Scientist: What surface does this minibinder cover?

Colleague: A stretch of strands and flanking loops on a family 16 glycosyl hydrolase from Belnapia, with a mix of aromatic, polar and charged side chains. All structures and outcomes here are computed predictions, untested by experiment.

Scientist: The target sequence is: MANFFETFSRGVGQLNHTWGKIDASVAGQVTLTGNSGMMQWPSGASAGNGYGHYEVVASLKGNQAGPAILLWPGNDKWPGNEMDLAEIHNGNVYGTAHHKTSTGGDGYRTVTYSGVDESKPHKYTLDWTPGKLVFGVDGRTYGTITKNVGKDFEHGGIDAVFGALNNNSHTSVTVYEMSYTDTWMW

The starting binder, our first template, is: MTKDEMIQELSEQGAKSIGLDVEDFRAAYVASLPDNPTEDDIKHGFIFFVFRKRQEKMEAEEQ

Predicted complex (target, then binder):
């Protein structure tokens, strides 16, 4: 049973902190254009999204950097252990795991989703477990990251807040579903 | 903490993390916020602005 399941049948629903131009006029989806976003609220170190399974069904259009589906550190401290289920750049769609480097900068690693046409709706997934992130699309695993993986609040780290944003006048994001389950399946 | 102090603290974190001048970062960040922003506007606007600056940096490094 999902701890969080959003279908956007009633606007932005549980992604209740928004900015910019949000098109929620069509039941079952939200479209983000220009500089806009929607995130869970409230944030906090114990925001409630920890280890487990994350899914988003979305289309990312424009073939340029701008779209993102993200888990942001719940304490709002950045650099930190931000995890992105989907971003695009130069015709590639990919997942990203961030961490704070020893010098205080932003370090990251990516997992490219080769062969995925991000302009079509796809289910992007992330499994977050102790020391491990598994990135997937439509039931297929695309990569695993085991370095610099953050802990959740229950295990001495920081929970995340889940959301989506668009940050380019030439791109858009349409989100159809988002979910989190704190019990995960391998 | 005042809104102005919050904006300054976030600007210092963001500018340091991507290697930009703090005052240049802050000016662009504030310009990206709505007029008379709420505390939530400031926090979530920061997420937004950071994503934009990182994407610009990534594109520049690939050219």
């Amino acid at each position: 049973m999902a701890n969080f399941f959003e279908t956007f049948s009633r606007g932005v629903g549980q992604l209740n902190h928004t900015w910019g131009k949000i098109d929620a006029s069509v039941a079952g989806q939200v479209t983000l254009t220009g500089n806009s976003g929607m995130m869970q609220w409230p944030s906090g170190a114990s925001a409630g999204n920890g280890y487990g399974h994350y899914e988003v069904v979305a289309s990312l259009k424009g073939n340029q950097a701008g779209p993102a589906i993200l888990l942001w550190p719940g304490n709002d401290k950045w650099p930190g252990n931000e995890m992105d289920l989907a971003e695009i750049h130069n015709g590639n769609v990919y997942g990203t795991a961030h961490h704070k480097t020893s010098t205080g900068g932003d370090g990251y690693r990516t997992v490219t989703y080769s062969g995925v046409d991000e302009s079509k709706p796809h289910k992007y997934t992330l499994d977050w477990t102790p020391g491990k992130l598994v990135f997937g699309v439509d039931g297929r695993t695309y990569g695993t990251i085991t370095k610099n993986v953050g802990k959740d609040f229950e295990h001495g780290g920081i929970d995340a807040v889940f959301g989506a944003l668009n940050n380019n006048s030439h791109t858009s994001v349409t989100v159809y579903e988002m979910s989190y389950t704190d019990t995960w399946m391998w | 903490m005042t809104k102005d102090e919050m904006i300054q603290e976030l600007s210092e974190q963001g500018a340091k993390s991507i290697g930009l001048d703090v005052e240049d970062f802050r000016a662009a960040y504030v310009a990206s916020l709505p007029d008379n922003p709420t505390e939530d506007d400031i926090k979530h606007g920061f997420i937004f602005f950071v994503f934009r600056k990182r994407q610009e940096k990534m594109e520049a490094e690939e050219q």

Each variant is compared with the template, the best design so far. Up, down, or flat: predicted binding after the binder edit Phe48Arg?

Colleague: Flat. Position 48 is in helix 3, but neither design can be placed reliably on the target, so contacts offer no explanation.

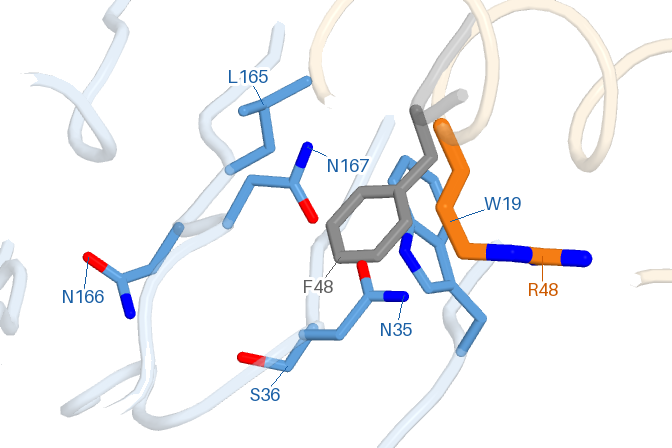
Phe48Arg, with the old side chain gray, the new one orange, and target residues including Trp19, Asn35 and Asn167 blue. Dashes in these pictures mark polar contacts in a single prediction; a bond that most other predictions lack is treated as absent in the text.

Scientist: Does Val50Lys improve binding, or is it a liability?

Colleague: It's a predicted liability. A charge replaces a small hydrophobic group in helix 3, though without a dependable pose the cause is uncertain.

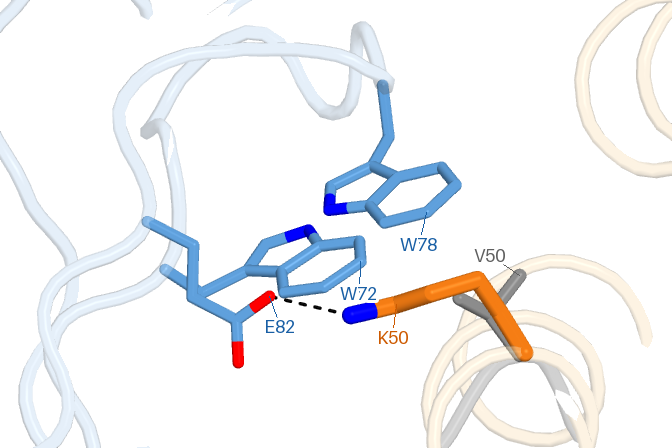
Val50Lys with target Trp72, Trp78 and Glu82.

Scientist: In your opinion, does Glu62Thr push affinity up or down?

Colleague: Neither direction, the predictions suggest. Helix 3 loses a negative charge near its end, and the binder's placement stays unresolved.

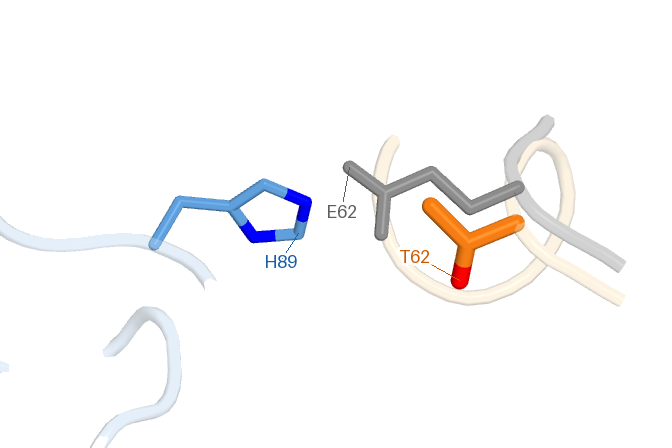
Glu62Thr with target His89, the old binder laid onto the new pose.

Scientist: Will the target be bound less tightly after Ser17Glu?

Colleague: Yes, less tightly, as modelled. Helix 1 gains a longer, acidic side chain, but there are no trustworthy contacts to interpret.

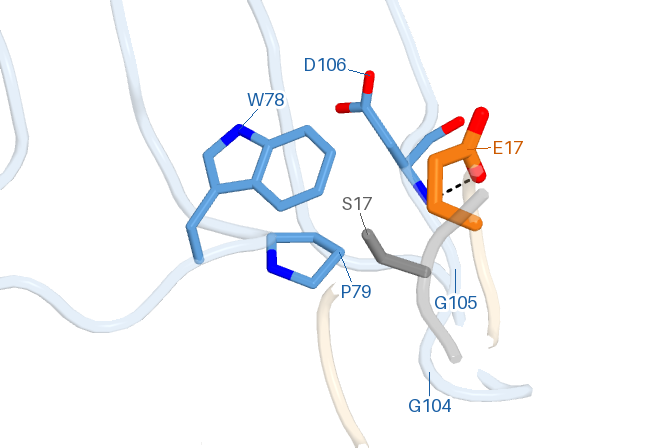
Ser17Glu with target Pro79, Gly105 and Asp106.

Scientist: Your verdict on Phe51Tyr: a help, a hindrance, or neither?

Colleague: A hindrance to predicted binding. The added hydroxyl in helix 3 might be costly to bury, although that is a guess while the pose remains unsettled.

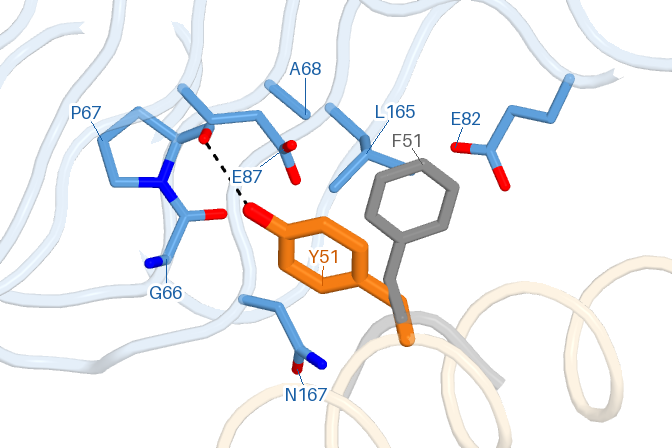
Phe51Tyr with target Ala68, Glu82 and Leu165.

Scientist: Is binding up, down, or flat after Phe48Leu?

Colleague: Flat, by prediction. Exchanging the ring for a branched hydrophobic group still gives no clear docking, and the start remains the template.

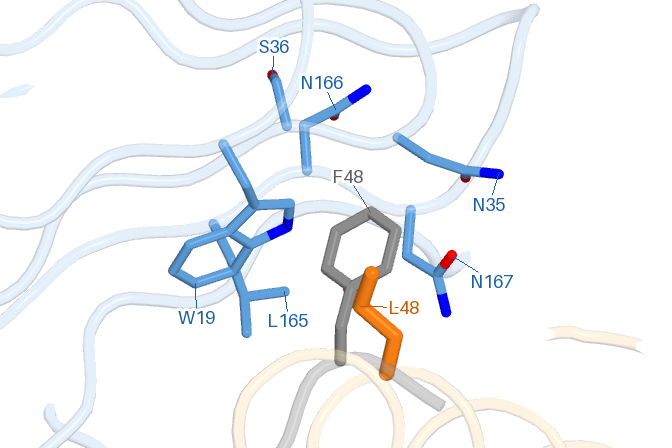
Phe48Leu with target Trp19, Asn35 and Asn167.

Scientist: Is His44Ser an improvement or a liability?

Colleague: It improves predicted binding and becomes the template. The binder now takes a defined position, with Ser44 in helix 3 hydrogen-bonding to target His17 and resting against target Trp19. Serine may fit where the larger histidine cannot.

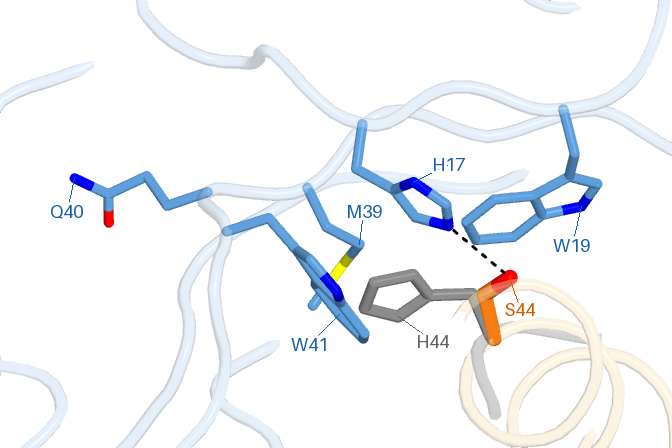
His44Ser with target His17, Trp19 and Trp41.

Scientist: Which way do you think Ile47Glu pushes affinity?

Colleague: Far down, in the predictions. Binder Ile47, in helix 3, lies against target Trp72, and with glutamate the reliable pose disappears. A carboxylate is probably a poor substitute for hydrocarbon against that ring.

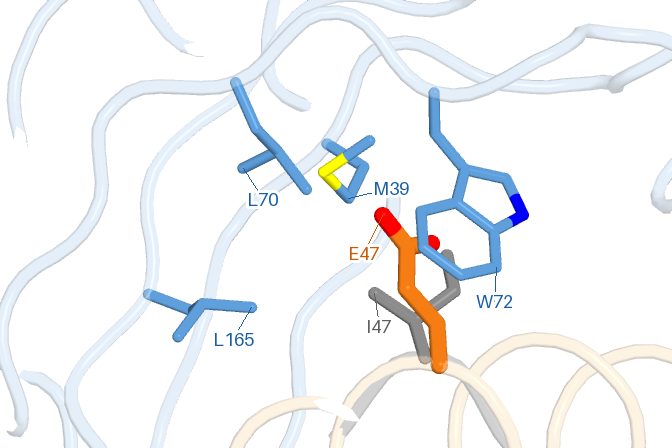
Ile47Glu with target Leu70, Trp72 and Leu165, the variant laid onto the earlier design's pose.

Scientist: Will the target be held less tightly after Ser44Arg?

Colleague: Yes, weaker binding is expected. Arginine keeps the contact with target Trp19 and forms a salt bridge with target Asp76, while binder Glu9 gains one with target Lys77. But the hydrogen bond to target His17 goes, and the new charge pairs apparently don't make up for that loss or the added bulk.

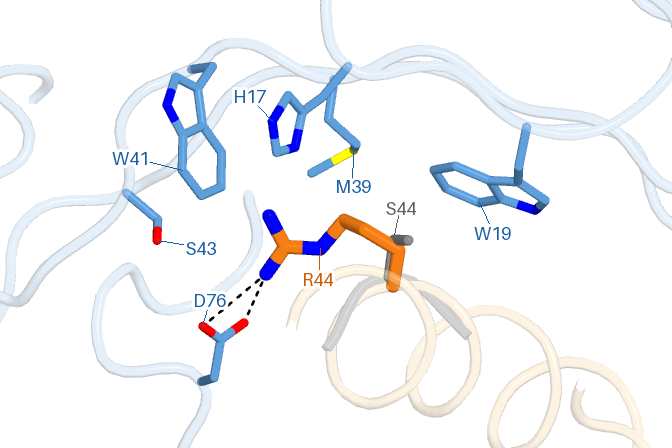
Ser44Arg with target His17, Trp19 and Asp76.

Scientist: Is Phe48Gln a help, a hindrance, or neither?

Colleague: A large help to predicted binding, and it joins the template. Phenylalanine simply leans on target Asn35 and Asn167. Glutamine still touches Asn35, and hydrogen-bonds to the target's Trp19, Asn167, and the backbone of Ser36 and Asn166. Its amide both donates and accepts hydrogen bonds, which plausibly suits this polar patch. Arginine and leucine lack that combination, though those variants also lack Ser44, so the comparison is imperfect.

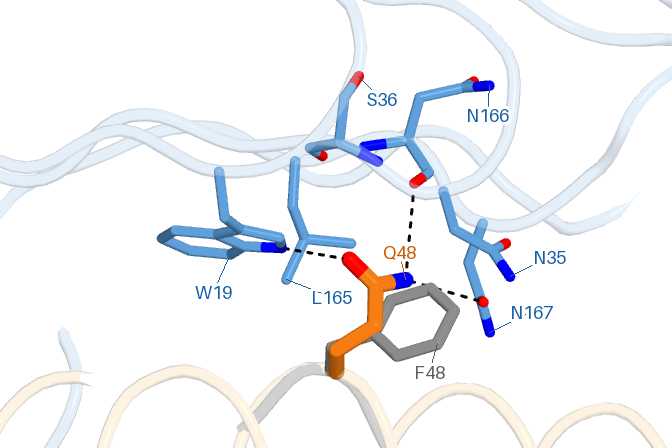
Phe48Gln with target Trp19, Asn35, Ser36, Asn166 and Asn167.

Scientist: Up, down, or flat: binding after Arg54Asn?

Colleague: Down, as computed. Arg54, in helix 3, lies along target Trp78 and forms a salt bridge with target Glu82, whereas asparagine only grazes Trp78. Binder Ser17 also loses touch with target Gly105, and binder Arg52 loses its hydrogen bond to target Asn35. Both reach and charge seem to matter.

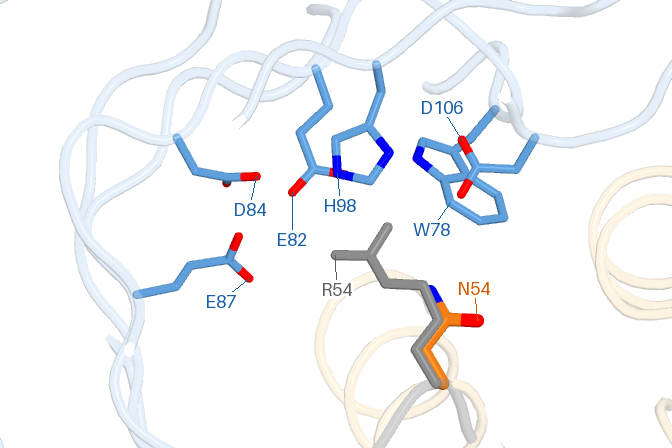
Arg54Asn with target Trp78, Glu82, Asp84 and Glu87.

Scientist: Does Ile18Leu + Gln55Ile improve binding, or is it a liability?

Colleague: It improves modelled binding, and both edits carry forward. In helix 1, Leu18 reaches target Trp78, where isoleucine has no consistent contact. In helix 3, Ile55 sits against target Ala65 and Asn167, giving up glutamine's hydrogen bonds to them. Binder Gln48 gains a hydrogen bond from its backbone to target Asn167 but loses the one to target Ser36, and binder Arg52 loses its bond to target Asn35. Better packing may outweigh those losses, but neither edit can be credited alone.

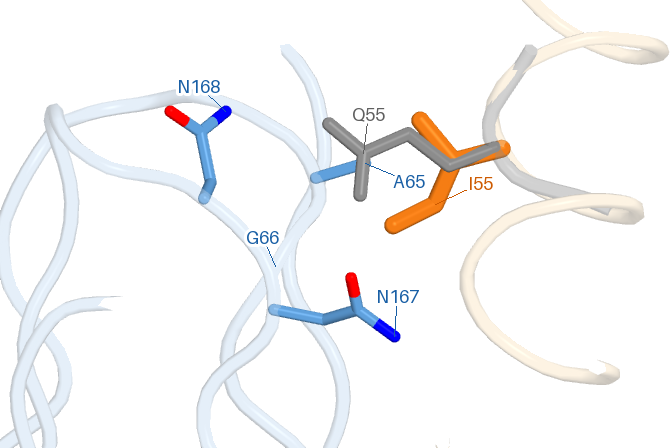
Gln55Ile with target Ala65, Gly66 and Asn167.

Scientist: What's your view of Asp40Glu + Phe46Tyr: affinity up or down?

Colleague: Predicted affinity goes down. Both sit in helix 3. Glu40 touches target His17 and Trp41 but lacks aspartate's hydrogen bond to Trp41, while Tyr46 meets target Trp72 as phenylalanine does. Binder Arg54 gains a salt bridge to target Glu87, and binder Lys43 loses its hydrogen bond to target Ser43. The lost bonds may be responsible, though the two edits' effects can't be separated.

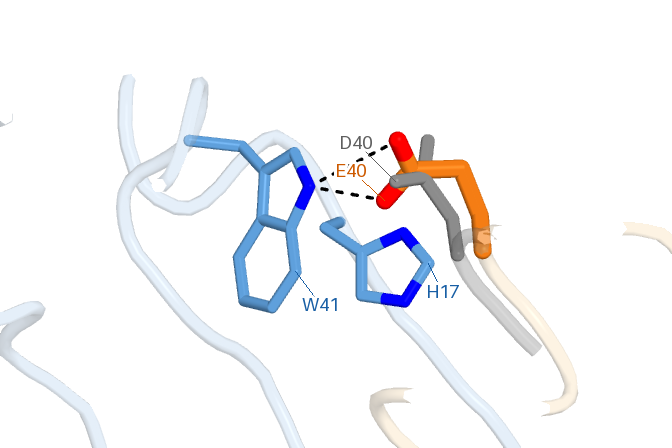
Asp40Glu with target His17 and Trp41.

Scientist: Will the target be bound less tightly after Ser44Tyr?

Colleague: Yes, less tightly, by prediction. Tyrosine spreads over target His17, Trp19, Met39 and Trp41, and hydrogen-bonds to the backbone of target Gln40. However, serine's bond to His17 disappears, and binder Lys43 loses its hold on target Trp41 and Ser43. With histidine, arginine and tyrosine all trailing serine, this spot appears to prefer something small.

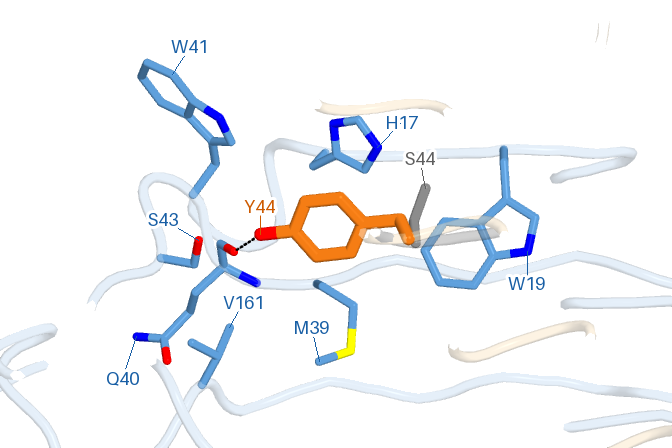
Ser44Tyr with target His17, Trp19, Met39, Gln40 and Trp41.

Scientist: And your verdict on Ser17Gly: help, hindrance, or neither?

Colleague: A help to computed binding, so the template takes it. Serine rests on target Pro79 and Gly105, whereas glycine makes a backbone-to-backbone hydrogen bond with target Asp106. Binder Lys16 now meets target Gly104, and binder Arg54 pairs with target Glu87. Removing the side chain probably lets helix 1 approach more closely, which would also fit glutamate's poorer showing here.

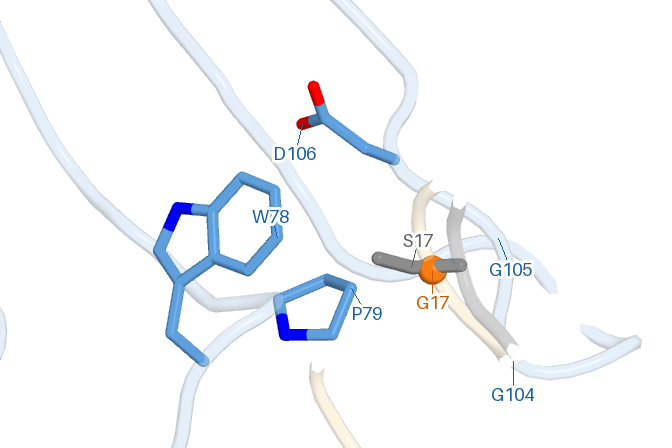
Ser17Gly with target Pro79, Gly104, Gly105 and Asp106.

Scientist: Binding after Gln13Tyr + Met58His: up, down, or flat?

Colleague: Flat in the predictions, so the template stands. In helix 1, position 13 only brushes the target loop around Trp78 and Pro79 with either residue. In helix 3, His58 loses methionine's contact with target His89, and binder Glu62 loses a hydrogen bond to target Asn90. These contacts may matter little, or the edits may offset each other.

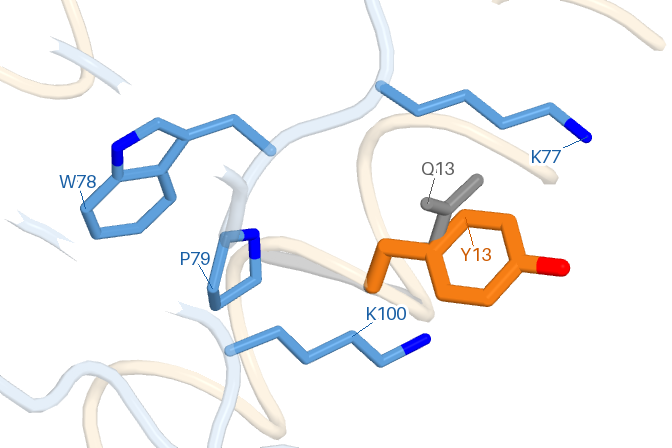
Gln13Tyr with target Lys77, Trp78, Pro79 and Lys100.

Scientist: Which design comes out best overall?

Colleague: The one carrying Ser17Gly + Ile18Leu + His44Ser + Phe48Gln + Gln55Ile. Its predicted binding is far better than the start's, with a confidently modelled interface. Its sequence is: MTKDEMIQELSEQGAKGLGLDVEDFRAAYVASLPDNPTEDDIKSGFIQFVFRKRIEKMEAEEQ

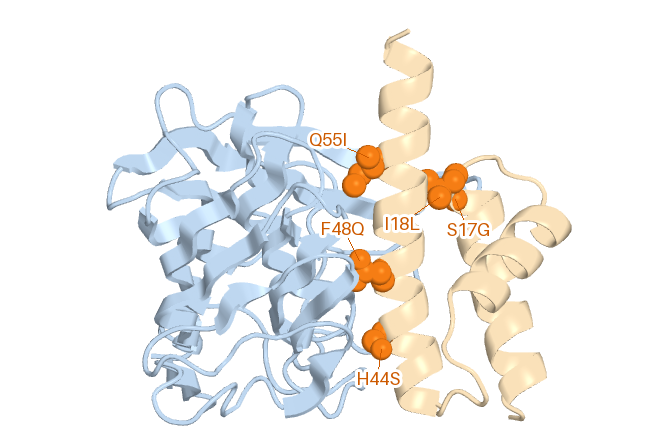
The final complex, with the target pale blue, the binder pale orange, and side chains that differ from the start as orange spheres.

Scientist: So what does this target want from a binder?

Colleague: The predictions favor an interface carried mainly by helix 3. Its hydrophobic Phe46, Ile47, Val50 and Phe51 gather around target Trp72. Beside them, the preferred residues are a small hydrogen-bonding one at 44 for target His17, an amide at 48 for target Trp19 and the backbone around Asn166, and a long, positive one at 54 for target Glu82, Asp84 and Glu87. Glycine at binder position 17 suits backbone pairing with target Asp106, and Leu18 and Ile55 are favored as a pair.

The things to avoid in the binder are bulk at 17 or 44, glutamate at 47, lysine at 50, a hydroxyl on the ring at 51, a short neutral residue at 54, and Glu40 together with Tyr46. Extra contacts alone don't assure better predicted binding, especially when they displace existing hydrogen bonds.